Engineer: The target is the core-binding (CB) domain-containing protein from Enterobacterales: MTFEQLLEEYFFARLLRPDTQSCYCTAVNQFTHWRNVLPAEVTPHMVLEWRHYLLNVRCIKPVSWNHYMRHMRALYNFAIEQGLLEQFINPFQKTSLWESRKKKKTLTRE

The starting binder is a nanobody: QVQLQESGGGLVQPGGSLRLSCAASGTISSTFMLGWYRQAPGKERELVASITSGGYTSYAESVEGRFTISRDNVKNTLYLQMNSLKPEDTAMYYCRDLLGDSWGQGTQVTVSS

Predicted complex (target, then binder):
């Protein structure tokens, strides 16, 4: 499953206007130009690395980071819900980023 | 890498029609999503029509029902049929690979009596 295939499935399912489609394409483009990986290969740690790169190396505005995160999160929620990706944790979930550090500790203790 | 070149712009009266073409070089089958943007003087570029490799189209409200986007993967060409043109459609029109970094150079459309 490529990001292109995932975007096409999402756009078909959602019937989005072009402006909204463009926002998703921009978010995916920003991620894949930074790291050329498949959707299933993205980890919460990669998303933290991406945040650092965008905010501290590229110096984008925090509002732009929030927009990219919102779109990537929605895309992965759809992908997981529809069974297009086998993972059950969304790497772009705000709780996933914070919880991946804390949840790993808690879950492995059990 | 996809290179894009627009053509077909011009001067037209209100209510008229134009057909824009965008010739793509390189492998068009790898181009997921193509679109037409426009930029009126003093305004930001806006995406007015999009089409996926699977043929699914979407339109901005301002052009829906008047514009038709299409693609011919054999000819590596993207089209925009513009009908019932209005003065507010006056802009520089650009084709773009929405997932890639490729833009065309643009073609001017002027709708004036």
């Amino acid at each position: 499953m490529t990001f292109e295939q995932l975007l096409e499935e999402y756009f078909f399912a959602r019937l989005l206007r072009p402006d909204t489609q463009s926002c998703y394409c921009t978010a995916v483009n920003q991620f894949t130009h930074w790291r050329n990986v498949l959707p299933a290969e993205v980890t919460p740690h990669m998303v933290l690395e991406w945040r650092h790169y965008l905010l501290n190396v590229r110096c984008i505005k925090p509002v732009s980071w929030n927009h990219y995160m919102r779109h990537m999160r929605a895309l992965y929620n759809f992908a997981i819900e529809q069974g297009l990706l086998e993972q059950f944790i969304n790497p772009f979930q705000k709780t996933s980023l914070w919880e991946s550090r804390k949840k790993k500790k808690t879950l492995t203790r059990e | 890498q996809v290179q894009l070149q627009e053509s077909g712009g011009g001067l037209v009266q209100p209510g008229g029609s134009l057909r824009l073409s965008c010739a793509a070089s390189g492998t068009i089958s790898s181009t997921f999503m193509l679109g037409w943007y426009r930029q009126a003087p003093g305004k930001e570029r806006e995406l007015v029509a999009s089409i996926t490799s699977g043929g699914y189209t979407s339109y901005a409200e301002s052009v829906e029902g008047r514009f038709t986007i299409s693609r011919d993967n054999v000819k590596n060409t993207l089209y925009l049929q513009m009908n019932s043109l209005k003065p507010e459609d006056t802009a520089m029109y650009y084709c773009r690979d929405l997932l890639g970094d490729s833009w065309g150079q643009g073609t001017q459309v002027t709708v004036s009596s």

How does it sit, numbering each chain sequentially?

Analyst: All structures and outcomes here are computed, not measured. Binder F32, M33, L98 and L99 lie against a helical face that includes target L7, F11 and C25. CDR2 hydrogen-bonds to target E8, L16, R17 and Q21, while framework E61 and E64 form salt bridges with target R17.

Engineer: Take binder swaps T31->I, M33->L and G54->R. T31 has no stable contact, M33 touches target F11 and Q21, and G54's backbone bonds to E8.

Analyst: Together they are expected to enhance affinity, and they carry forward. I31 stays free, L33 keeps target F11, and R54 lies against E8 and pairs with E9. Charge pairing plausibly helps, though no swap is isolated.

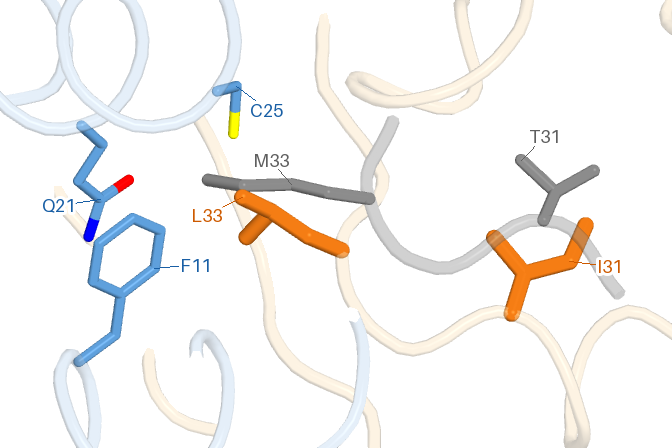
M33->L and T31->I with target F11, Q21 and C25; old side chains are gray, new ones orange and target residues blue. Only one of the repeated predictions is pictured each time, with dashes for its possible hydrogen bonds; the discussion ignores those that don't recur across predictions.

Engineer: What about F32->W, S58->D and Y59->E? F32 touches target E4, S58 meets P18 and bonds to L16's backbone, and Y59's backbone bonds to R17.

Analyst: This mutant is far inferior by the score. It has no reliable placement; extra bulk or two new acids facing an acid-rich target could be responsible.

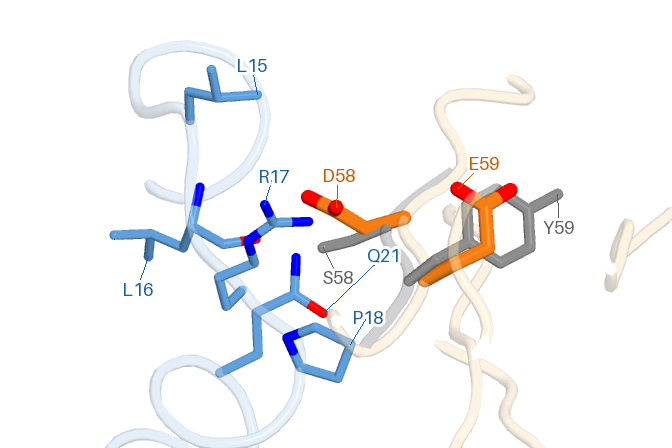
S58->D and Y59->E overlaid on the earlier pose, with target L16, R17 and P18.

Engineer: And L98->Q, where leucine rests on target C25?

Analyst: That is predicted to weaken binding. Glutamine only grazes target S22, C25 and N29, suggesting this spot prefers a nonpolar side chain.

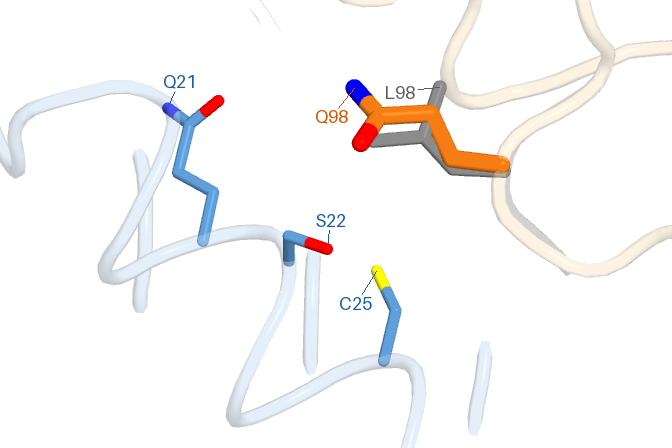
L98->Q with target Q21, S22 and C25.

Engineer: R54 meets target E8 and E9, and Y56 lies against F12. How do R54->S and Y56->K fare?

Analyst: They are expected to hurt greatly. No dependable pose emerges. Losing the salt bridge may contribute, but the lysine's effect cannot be separated.

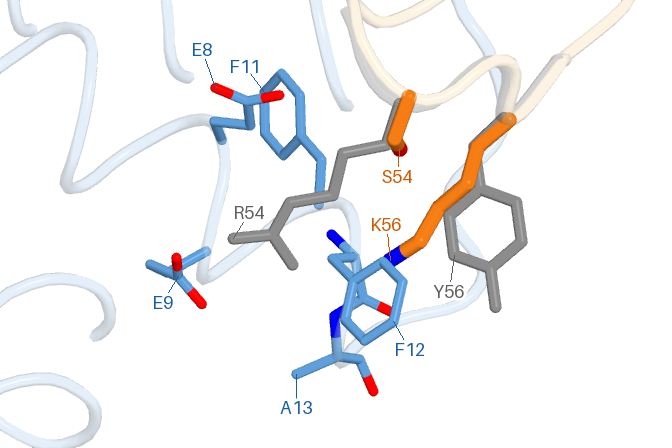
Y56->K and R54->S overlaid on the earlier pose, with target E8, E9 and F12.

Engineer: Consider L33->A, R54->G and G100->R. L33 touches target F11, R54 pairs with E9, and G100 brushes N29.

Analyst: The combination is expected to reduce affinity sharply. Its placement is uncertain. Two contacting side chains shrink while a bulky one appears in CDR3, and any of these could matter.

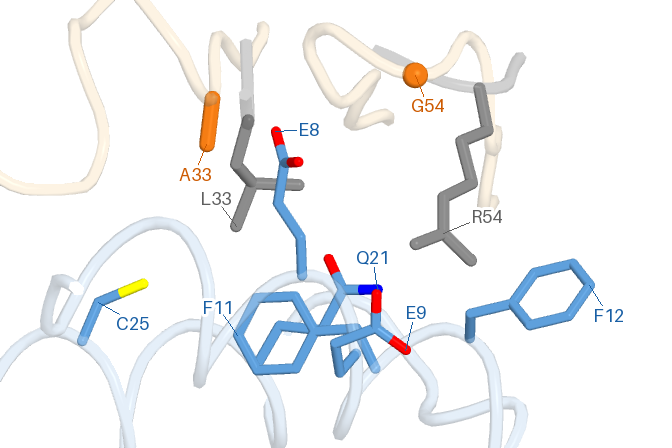
R54->G and L33->A with target E8, E9 and F11.

Engineer: What of L33->I and S53->R? L33 sits on target F11, and S53 hydrogen-bonds to E8.

Analyst: This mutant is superior by the score and becomes the best design so far. I33 touches target F11 and Q21, while R53 forms salt bridges with E4 and E8. Both the branched shape and the long, positive side chain may suit this helical face.

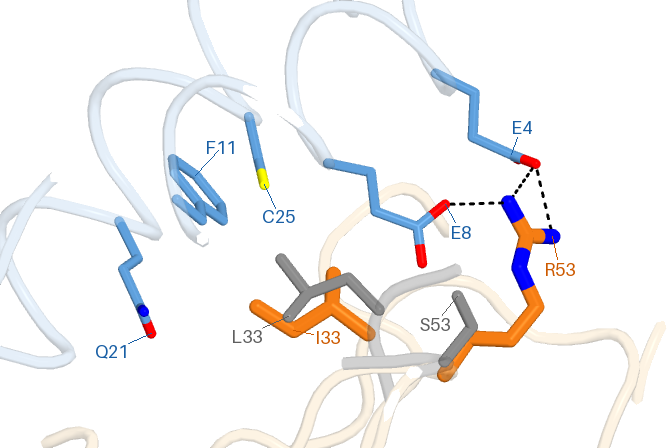
L33->I and S53->R with target E4, E8, F11 and Q21.

Engineer: And S58->Y? Serine bonds to the backbone of target L16 and touches P18.

Analyst: It is predicted to weaken binding severely. With no trustworthy pose, the cause is an inference: a large ring probably cannot fit where the small hydroxyl reaches the target's loop.

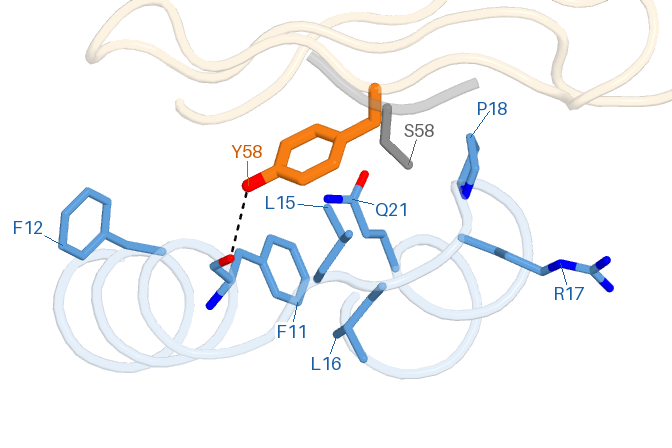
S58->Y with target L16, R17 and P18.

Engineer: How about F32->R, R53->N and L98->H? F32 now touches target E4, L7, E8 and F11, R53 pairs with E4 and E8, and L98 meets S22 and C25.

Analyst: That mutant is far inferior by the score. It finds no convincing position, perhaps because it gives up two hydrophobic side chains and the salt bridges of R53 at once.

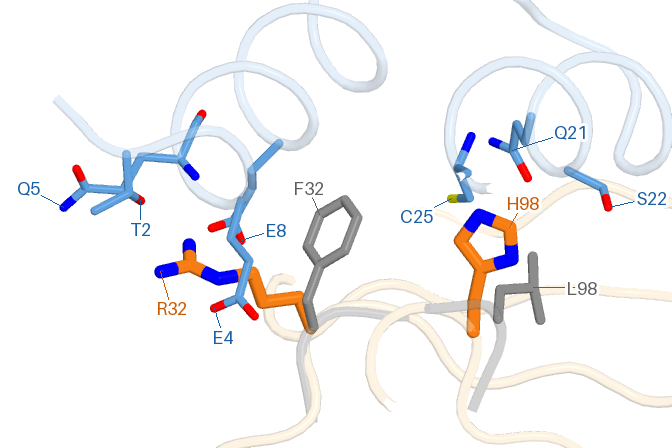
F32->R and L98->H overlaid on the earlier pose, with target E4, E8, S22 and C25.

Engineer: Take R53->S, R54->G and Y56->G. The arginines engage target E4, E8 and E9, and the tyrosine touches F12.

Analyst: These are expected to reduce affinity greatly. S53 only skims target E8, G54 bonds to it through the backbone, and G56 has no lasting contact. Binder L99 gains a backbone bond to target N29, apparently too little to offset the lost salt bridges and a possibly floppier loop.

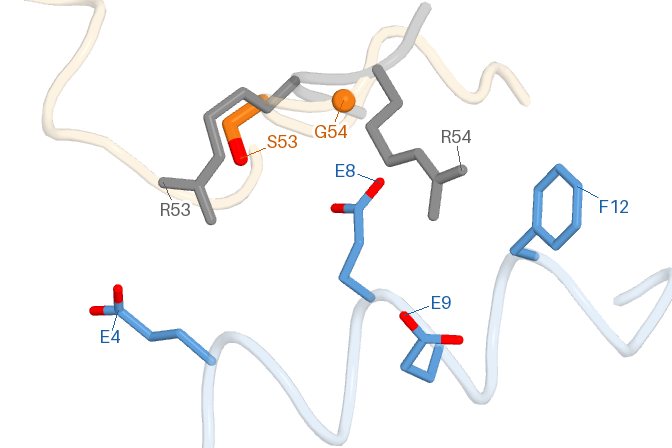
R54->G and R53->S with target E4, E8 and E9.

Engineer: What about F32->Y and D101->H? F32 covers target E4, L7, E8 and F11, and D101 hydrogen-bonds to N29.

Analyst: Predicted affinity is about unchanged, so neither is kept. Y32 touches target E4, Q5 and E8, and H101 rests against and bonds to target H33. Binder R53 and L98 gain backbone bonds, but I33 loses target Q21 and R53 loses its bridge to E4. The gains and losses may cancel.

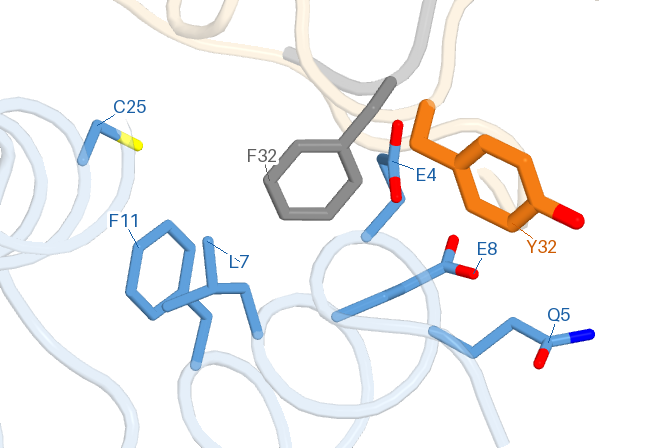
F32->Y with target E4, Q5, L7, E8 and F11.

Engineer: And Y59->F, where the backbone bonds to target R17?

Analyst: It is roughly level by the score, and tyrosine stays. Phenylalanine makes the same backbone bond, so the hydroxyl seems dispensable.

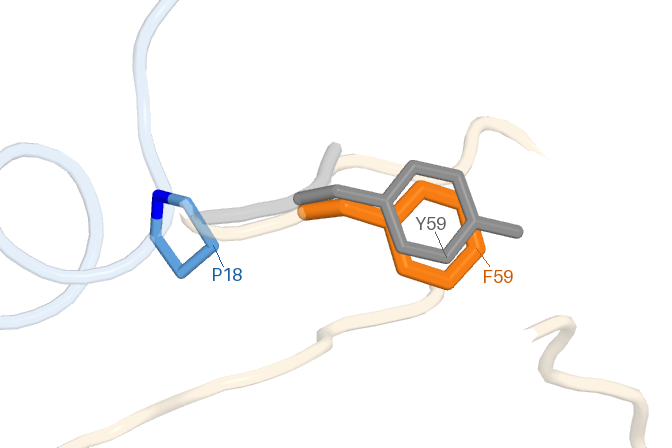
Y59->F with target P18.

Engineer: How does Y56->N fare? The ring lies against target F12.

Analyst: It is predicted to strengthen binding and joins the best design so far. Asparagine hardly reaches target F12, so its contacts do not explain the gain.

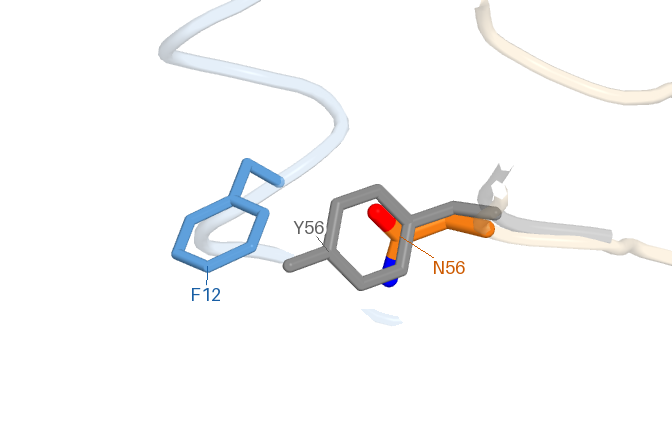
Y56->N with target F12.

Engineer: Consider S50->K, R54->D and L99->P. S50 bonds to target Q21, R54 pairs with E8 and E9 and touches F12, and L99 meets E4, L7 and C25.

Analyst: They are expected to hurt badly. The pose is unresolved. Aspartate may repel the target's glutamates, lysine may crowd its Q21, and proline may distort CDR3.

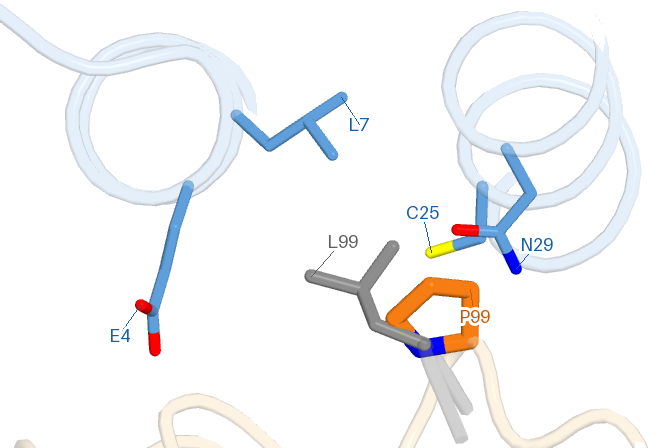
L99->P overlaid on the earlier pose, with target E4, L7 and C25.

Engineer: What of I33->L and G100->D? I33 touches target F11 and Q21, and G100 brushes N29.

Analyst: The pair is expected to reduce affinity. L33 keeps only target F11, and D100 still just grazes N29. Binder Y37 and L98 gain hydrogen bonds to target S22 and N29, but reduced packing or replacing a flexible glycine with an acid may cost more.

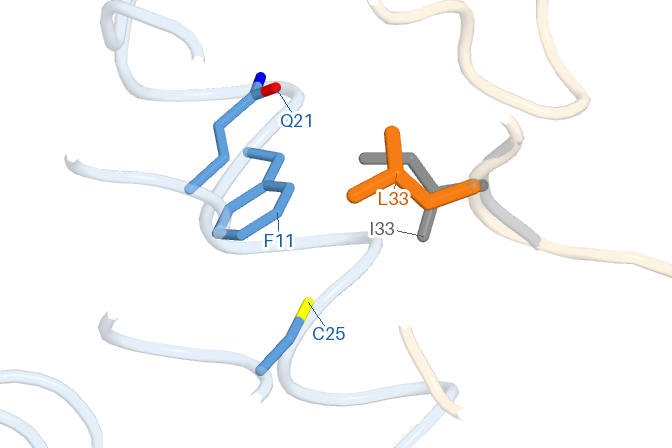
I33->L with target F11, Q21 and C25.

Engineer: And I33->Q, S50->K and G100->P? I33 contacts target F11 and Q21, S50 bonds to Q21, and G100 skims N29.

Analyst: Binding is predicted to weaken greatly. No reliable arrangement appears. A polar group beside target F11, crowding near Q21 and a stiffened CDR3 are all possible causes.

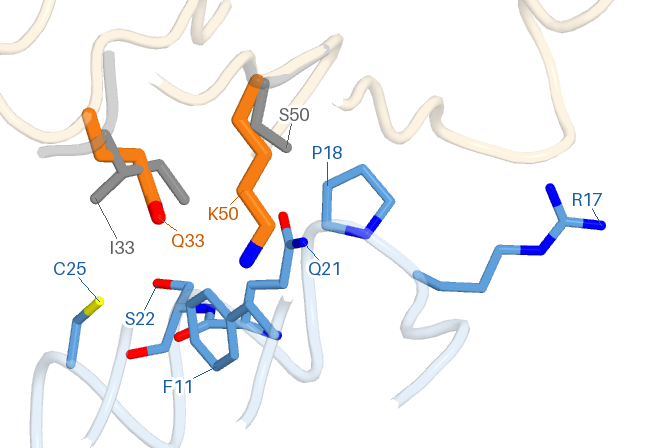
I33->Q and S50->K overlaid on the earlier pose, with target F11 and Q21.

Engineer: How about I33->L with R53->S? I33 sits on target F11 and Q21, and R53 pairs with E4 and E8.

Analyst: This mutant is inferior by the score. L33 makes only glancing contacts, and S53 offers target E8 a hydrogen bond in place of the salt bridges. Binder Y37 and L98 gain contact with target S22, but R54, L98 and D101 lose target F12, C25 and H33 respectively, suggesting a less favorable seating.

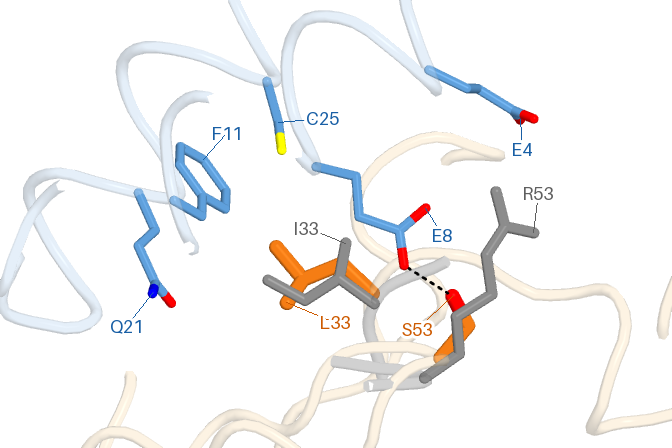
I33->L and R53->S with target E4, E8, F11 and Q21.

Engineer: Which design is best overall?

Analyst: The one carrying T31->I, M33->I, S53->R, G54->R and Y56->N, far superior to the start by the score: QVQLQESGGGLVQPGGSLRLSCAASGTISSIFILGWYRQAPGKERELVASITRRGNTSYAESVEGRFTISRDNVKNTLYLQMNSLKPEDTAMYYCRDLLGDSWGQGTQVTVSS

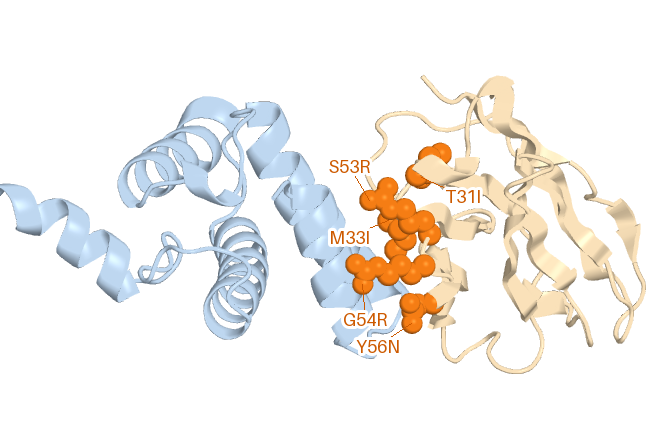
The whole final complex, with the target pale blue, the binder pale orange and side chains that differ from the start as orange spheres.

Engineer: What does this target want from a binder?

Analyst: The predictions favor arginines at binder positions 53 and 54, facing target E4, E8 and E9. They also favor hydrophobic F32, I33, L98 and L99 over target L7, F11 and C25, although among all these positions only 98 is changed alone.

Small binder serines at 50 and 58 bond to target Q21 and the L16 backbone. Binder E64 and the backbone at 59 hold target R17, while binder D101 reaches target H33. Position 59 accepts tyrosine or phenylalanine, and 56 does better with asparagine than tyrosine.

The predictions argue against a bulky ring at 58, a polar side chain at 98, and combinations that remove the arginines or pair lysine at 50 with proline in CDR3.